# Shaping a minibinder against a Bacillaceae tRNA methyltransferase

Target tRNA methyltransferase, possibly a single domain: MGIFKQIVNNKINRMSVKELLKYSKKYDVSLTDTQAATLVNIMKEKKVDIFNVEERKELIKKIARVTDQQTARKINQLIQELIAK

Starting 70-residue minibinder: SKKLTEEEKDIYLDIAFEALMLLIINKKKSKKYQKKLIKKFQKKAEKKYKSKVLKKYIRKFFKKLLKELD

Computed backbone of the complex, before any changes:
């Protein structure tokens, strides 16, 4: 069954700045408006298959560069929980 | 059955993703609590929209999601 994979990949790659800020607040991930906008632009430049290990690792590295290691670890944990579904 | 419009696909994806995120935020709660929360969210989502096709997709997604919680 691939419906959950399709939903996650489609949403991750098309998330708006407003949506990213909404989820960051809900899940206690601290993102500034500037950080959120930068991350959205990164996702626009190259779509990520979050279920591909190498692509996911590259995304987390980019998130760490935009934010910090602590924030990237929190986001990685949320992504891991989405993938486990 | 009939296909979703592009607008309806976006609504469906938003509803489905929100349901998955609800499970993540409540991961430490019991399966019984998680099922109750998901059923409540499904009911709210189905009431918001009039499209019969969209409602069928919503019901099908939630049927699968609830089965995964069993």
């Amino acid at each position: 069954m691939g419906i959950f994979k399709q939903i996650v990949n489609n949403k991750i790659n098309r998330m708006s700045v407003k949506e990213l800020l909404k989820y960051s607040k809900k899940y206690d991930v601290s993102l500034t408006d500037t950080q959120a906008a930068t991350l959205v632009n990164i996702m626009k430049e190259k779509k990520v298959d979050i279920f591909n290990v190498e692509e996911r690792k590259e995304l987390i590295k980019k998130i760490a560069r935009v934010t910090d290691q602590q924030t990237a670890r929190k986001i990685n944990q949320l992504i891991q929980e989405l993938i486990a579904k | 059955s009939k296909k979703l419009t592009e607008e309806e696909k976006d609504i469906y994806l938003d509803i489905a993703f929100e349901a998955l995120m609800l499970l993540i935020i409540n991961k430490k709660k019991s399966k019984k609590y998680q099922k109750k929360l998901i059923k409540k969210f499904q009911k709210k989502a189905e009431k918001k929209y009039k499209s019969k096709v969209l409602k069928k997709y919503i019901r099908k997604f939630f049927k699968k999601l609830l089965k995964e919680l069993d």

The target site is mostly helical. It offers a hydrophobic patch at I3, F4 and I7 and another around M15, Y23, Y27 and L82, bordered by charged K11, R14, K26 and E81. Binder helix 1 spans the site, the following loop meets target E81, and helix 3 rests against target F4.

All structures and binding outcomes here are computed predictions, with nothing measured. Each round mutates the reference, meaning the best binder so far.

## Helix 1 and the adjoining loop

Problem 1. Binder F17, in helix 1, nestles among target K11, M15, Y23 and L82. What does F17Y do?

Solution. The variant is predicted to bind far worse and is dropped. No reliable placement on the target emerges. The added hydroxyl probably crowds this largely nonpolar pocket or is buried without a partner.

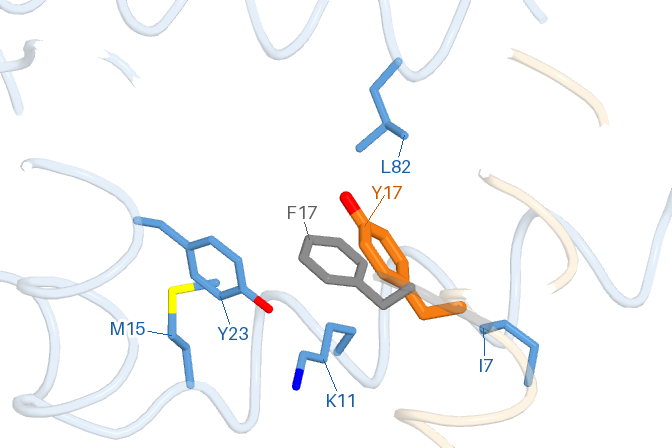
F17Y beside target K11, M15, Y23 and L82, with the old side chain gray, the new one orange and target residues blue. Throughout, dashed lines are the polar contacts of just the one model drawn; only those that persist from model to model count as bonds in the text.

Problem 2. Binder I24 touches target E81 and L82, while binder K27, in the loop, forms a salt bridge with that glutamate. How does I24Q+K27T fare?

Solution. The modelled interaction gets weaker, so the reference stands. Binder Q24 retains only target L82, T27 just brushes target K85, and binder M21 loses contacts with target Y23 and Y27. Lost charge pairing and poorer packing may both contribute.

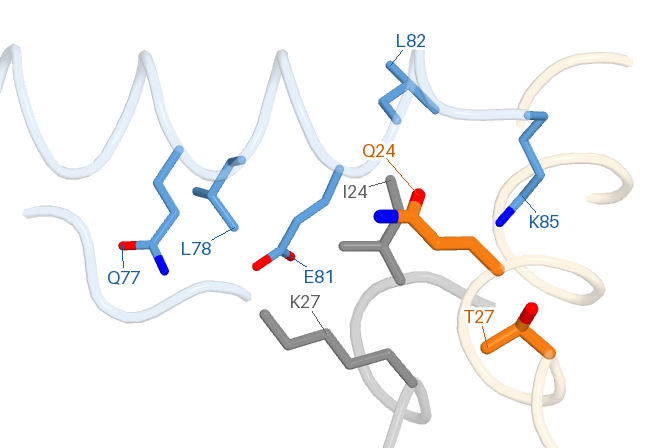
I24Q+K27T near target E81, L82 and K85.

Problem 3. Binder K27 both leans on target E81 and pairs with its charge. What follows from K27E?

Solution. Predicted binding is far worse, and the mutation is discarded. The bound arrangement becomes uncertain, plausibly because two repelling carboxylates replace a salt bridge.

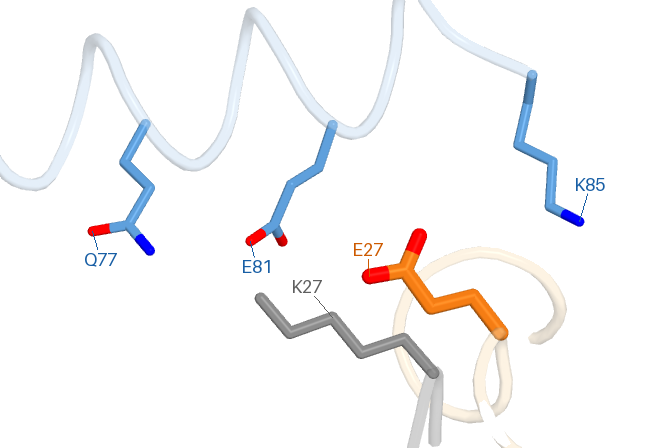
K27E near target Q77, E81 and K85.

## The edges of the site

Problem 4. Binder D10 makes a salt bridge with target R14, and L65 in binder helix 3 contacts target F4. What about D10N+L65H?

Solution. The prediction hardly moves, and the reference stays. Binder N10 only grazes target N10 and R14, while H65 has no stable partner. Binder F61 and E68 also leave target F4, but new packing may compensate, including binder Y12 against target I3 and binder L20 against target F4.

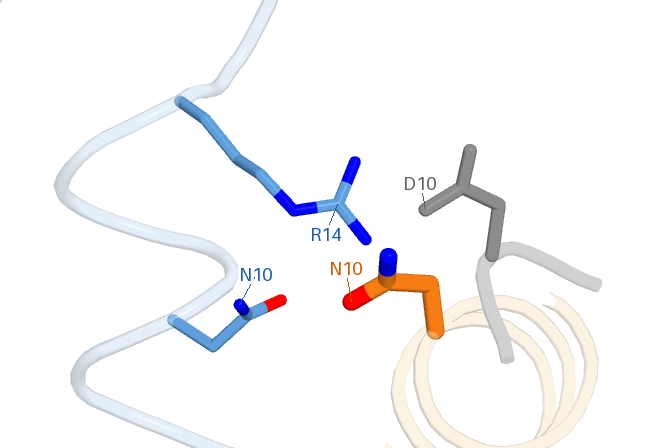
D10N beside target N10 and R14.

Problem 5. Binder I25, near the end of helix 1, lies against target Y27. How does I25K compare?

Solution. The modelled interaction gets stronger, and I25K enters the reference. The lysine still contacts target Y27 and adds a hydrogen bond to the backbone of target K26. Its hydrocarbon stem seems to stand in for isoleucine while its amine reaches a new partner.

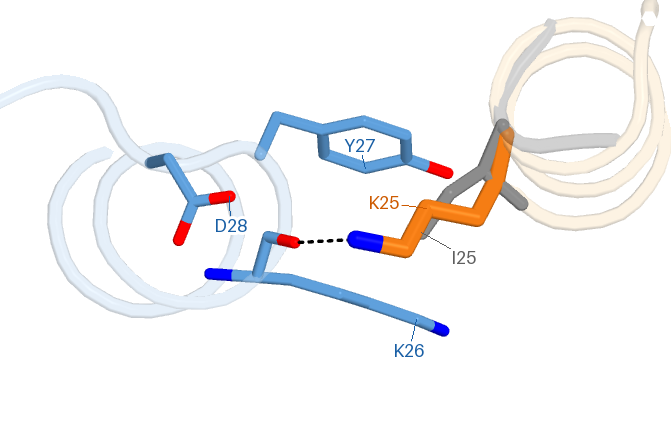
I25K beside target K26, Y27 and D28.

Problem 6. Binder K25 now engages target Y27 and the backbone of target K26. What does K25Q do?

Solution. It is expected to hurt, so lysine stays. Glutamine makes only glancing contact with both residues. Being shorter than lysine and more polar than isoleucine, it may offer neither the reach nor the packing.

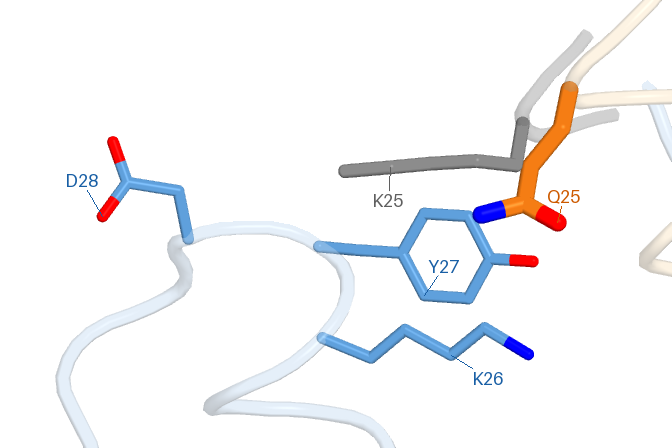
K25Q beside target K26, Y27 and D28.

## The hydrophobic patches and their borders

Problem 7. Binder L20 lightly touches target F4, I7, V8 and L82, and binder E68 rests on target F4. What comes of L20S+E68T?

Solution. The pair scores far below the reference and is set aside. It yields no trustworthy bound structure. Leucine may fill space between the patches that a small, polar serine cannot, though the two mutations are not separated.

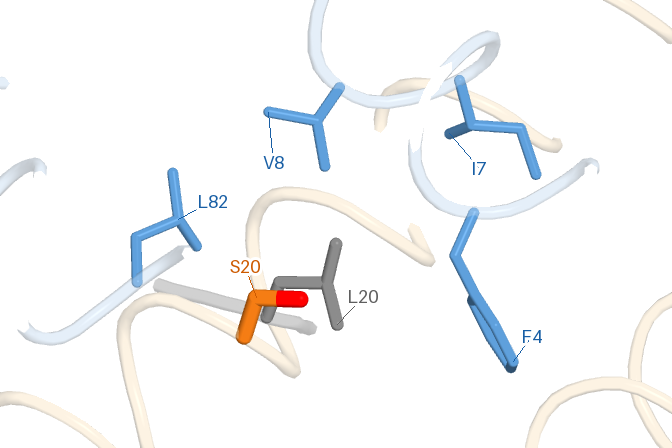
L20S among target F4, I7, V8 and L82.

Problem 8. Binder L22 skims target Y27, and binder K64 lies against target I3. How does L22I+K64Y fare?

Solution. It is predicted to bind worse and is not kept. Binder I22 behaves much like leucine, while Y64 shifts to target F4, which binder E68 leaves. Other contacts form, including a salt bridge from binder D14 to target R14, so the contacts do not readily explain the decline.

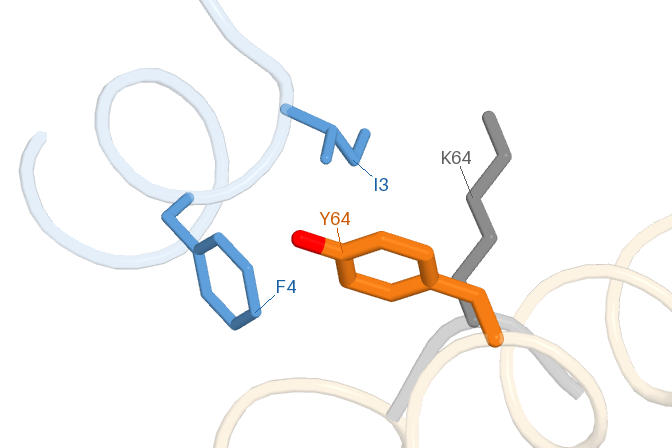
K64Y beside target I3 and F4.

Problem 9. Binder D10 and E18 form salt bridges with target R14 and K26, respectively. What does D10Y+E18L do?

Solution. The modelled interaction gets much weaker, leaving the reference in place. The tyrosine lies against target R14 and the leucine against target Y23, but both bridges vanish. Packing apparently cannot replace both charge pairs on this positive rim, although each mutation's share is unknown.

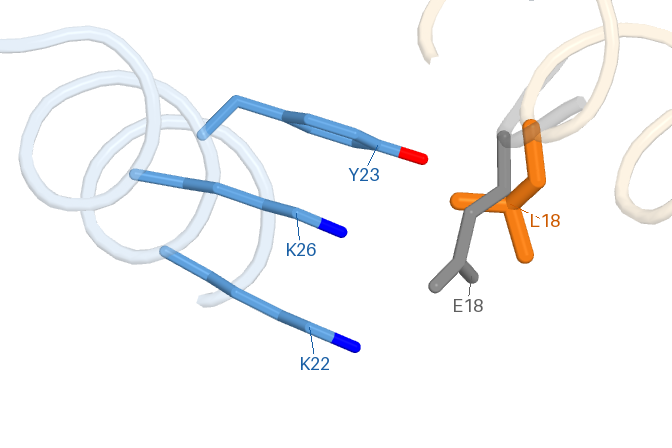
E18L near target K22, Y23 and K26.

Problem 10. Binder Y12 grazes target I3 and I7, while binder L13 contacts target I7 and N10. What about Y12I+L13M?

Solution. This variant scores below the reference and is dropped. Binder M13 keeps leucine's partners, but I12 makes no lasting contact. Losing the aromatic ring or adding a more flexible side chain could be responsible.

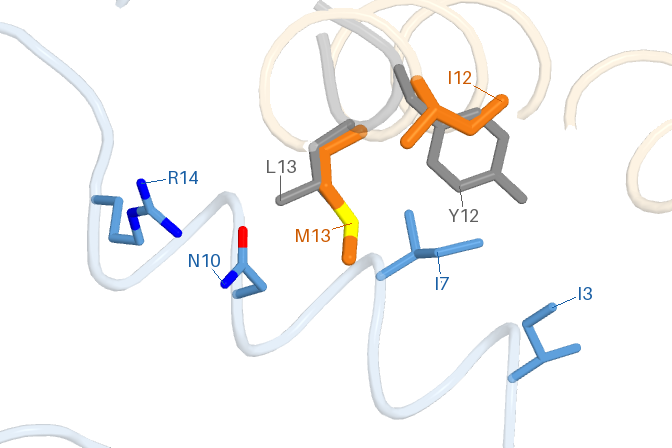
Y12I+L13M near target I3, I7, N10 and R14.

Problem 11. Binder F17 sits among target K11, M15, Y23 and L82, and binder K64 meets target I3. What follows from F17D+K64M?

Solution. The pair is expected to hurt greatly and is rejected. The binder cannot be placed with confidence. Burying a charge at position 17 is a likely cause, consistent with F17Y, though K64M may contribute.

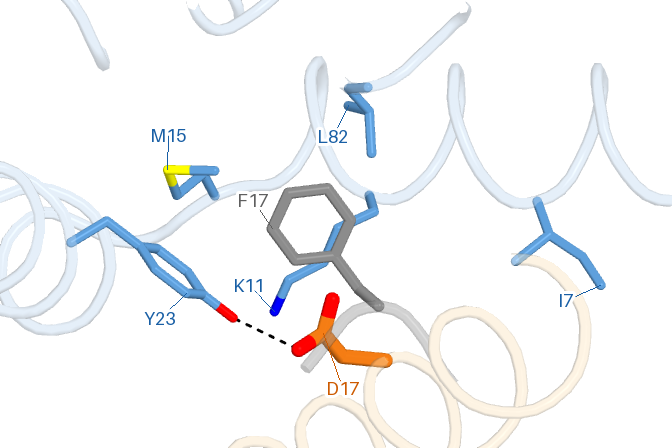
F17D among target K11, M15, Y23 and L82.

Problem 12. Binder I24 contacts target E81 and L82, and F61 in binder helix 3 covers target F4 and I7. How does I24V+F61Y compare?

Solution. It is predicted to bind far better and becomes the reference. Binder V24 keeps the same partners, while Y61 now meets target I3 and F4. Binder L13 gains target K11 and R14, and binder L23 reaches target K85. The helices may settle more snugly, but neither mutation can be credited alone.

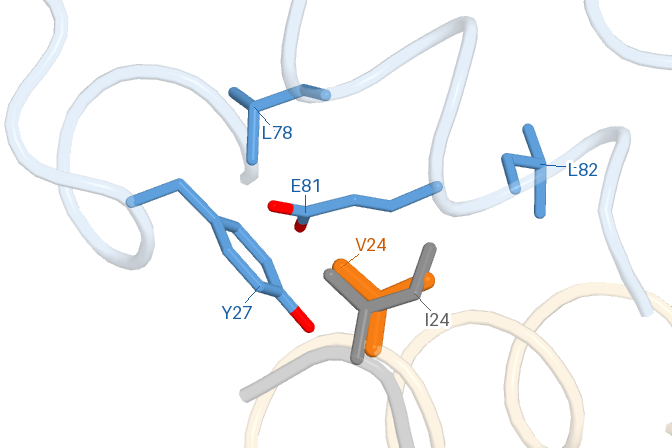
I24V near target Y27, L78, E81 and L82.

## Around target N10 and R14

Problem 13. Binder L13 touches target I7, N10, K11 and R14, while binder E68 contacts target F4. What does L13I+E68S do?

Solution. The modelled interaction gets stronger, and both mutations are carried forward. Binder I13 keeps target N10 and K11, S68 stays against target F4, and binder E18 loses its bridge to target K26. These sparser contacts do not explain the gain.

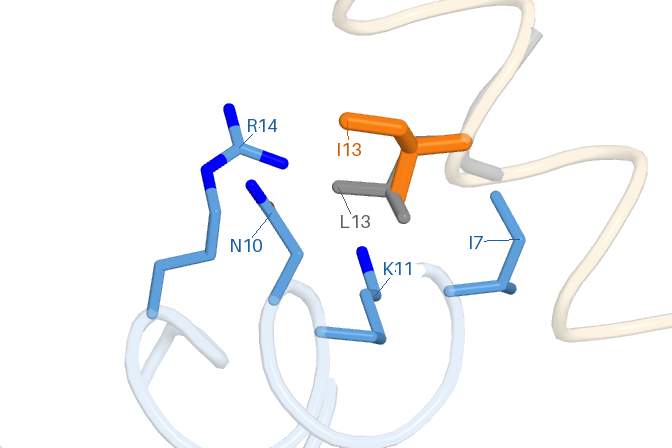
L13I beside target I7, N10, K11 and R14.

Problem 14. Binder D10 pairs with target R14, whereas K56 in binder helix 3 has no regular target partner. What comes of D10N+K56R?

Solution. Predicted binding is about level, so the reference holds. Binder N10 contacts target R14 through packing and a backbone hydrogen bond, and R56 remains unengaged. A new bridge from binder D14 to target R14 may offset the lost one.

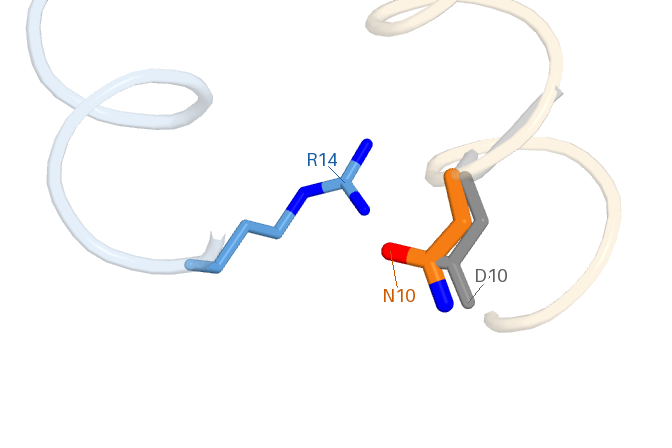
D10N beside target R14.

Problem 15. Binder K9 lacks a lasting target contact, and its neighbour D10 bridges to target R14. How does K9F+D10N fare?

Solution. It scores about even with the reference and is not adopted. Binder F9 meets target N10, binder N10 hydrogen-bonds to target R14, and binder I13 picks up target I7. These additions may simply balance the missing charge pair.

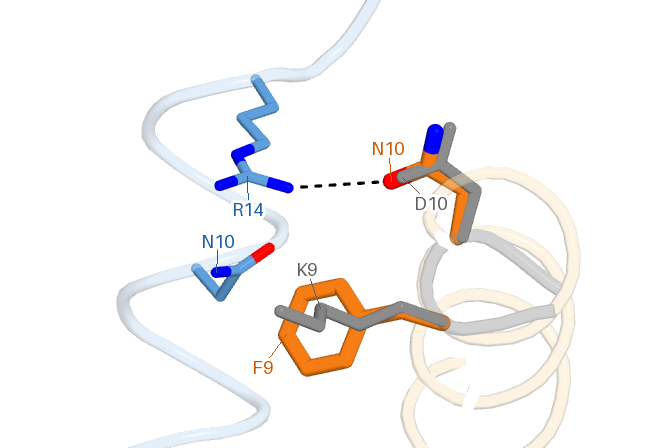
K9F+D10N near target N10 and R14.

Problem 16. Binder D10 still holds its salt bridge to target R14. What does D10E do?

Solution. The modelled interaction is essentially unchanged, and aspartate stays. The longer glutamate finds no stable target contact, suggesting that this edge bridge contributes little by itself.

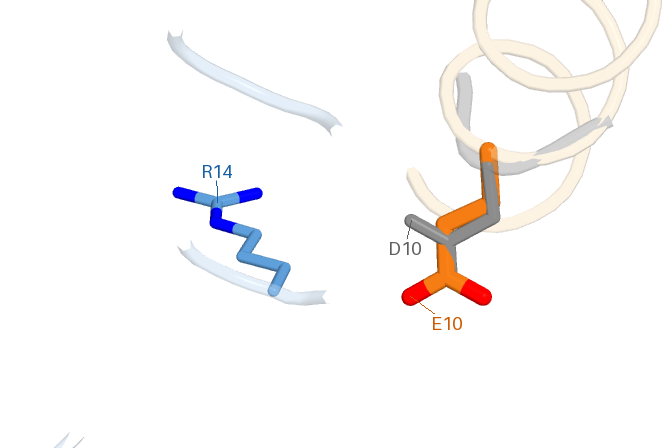
D10E beside target R14.

## The whole interface

The best design carries L13I+I24V+I25K+F61Y+E68S and is predicted to bind far better than the start, with a confidently modelled interface.

Final sequence: SKKLTEEEKDIYIDIAFEALMLLVKNKKKSKKYQKKLIKKFQKKAEKKYKSKVLKKYIRKYFKKLLKSLD

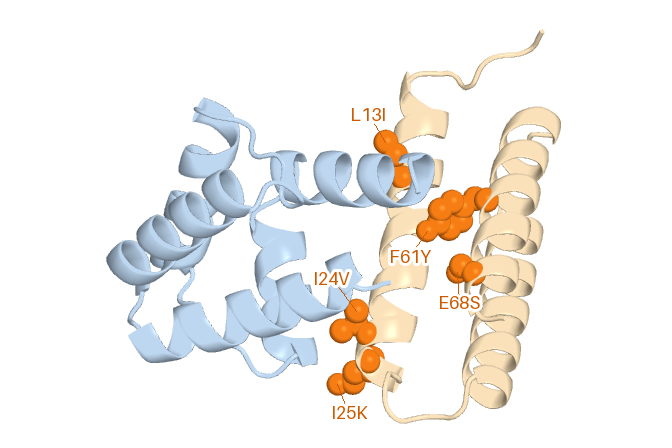
The final complex, with the target pale blue, the binder pale orange and side chains that differ from the start as orange spheres.

The predictions favor a nonpolar face on binder helix 1: phenylalanine at 17 among target M15, Y23 and L82, a compact hydrophobic residue at 24, and probably leucine at 20. Binder M21 against target Y23 and Y27, and binder D14 paired with target K11, also persist, though neither is varied. Lysine suits binder position 25, reaching the backbone of target K26, and position 27, facing target E81.

Near target I3 and F4, the predictions favor binder Y61 and S68, with the caveat that Y61 is tested only together with V24, and S68 with I13. Binder position 10 tolerates aspartate, glutamate or asparagine. The changes to avoid in the binder, by these predictions, are a hydroxyl or charge at 17, an acid at 27, glutamine at 25, and replacing both acids at 10 and 18 with hydrophobic side chains.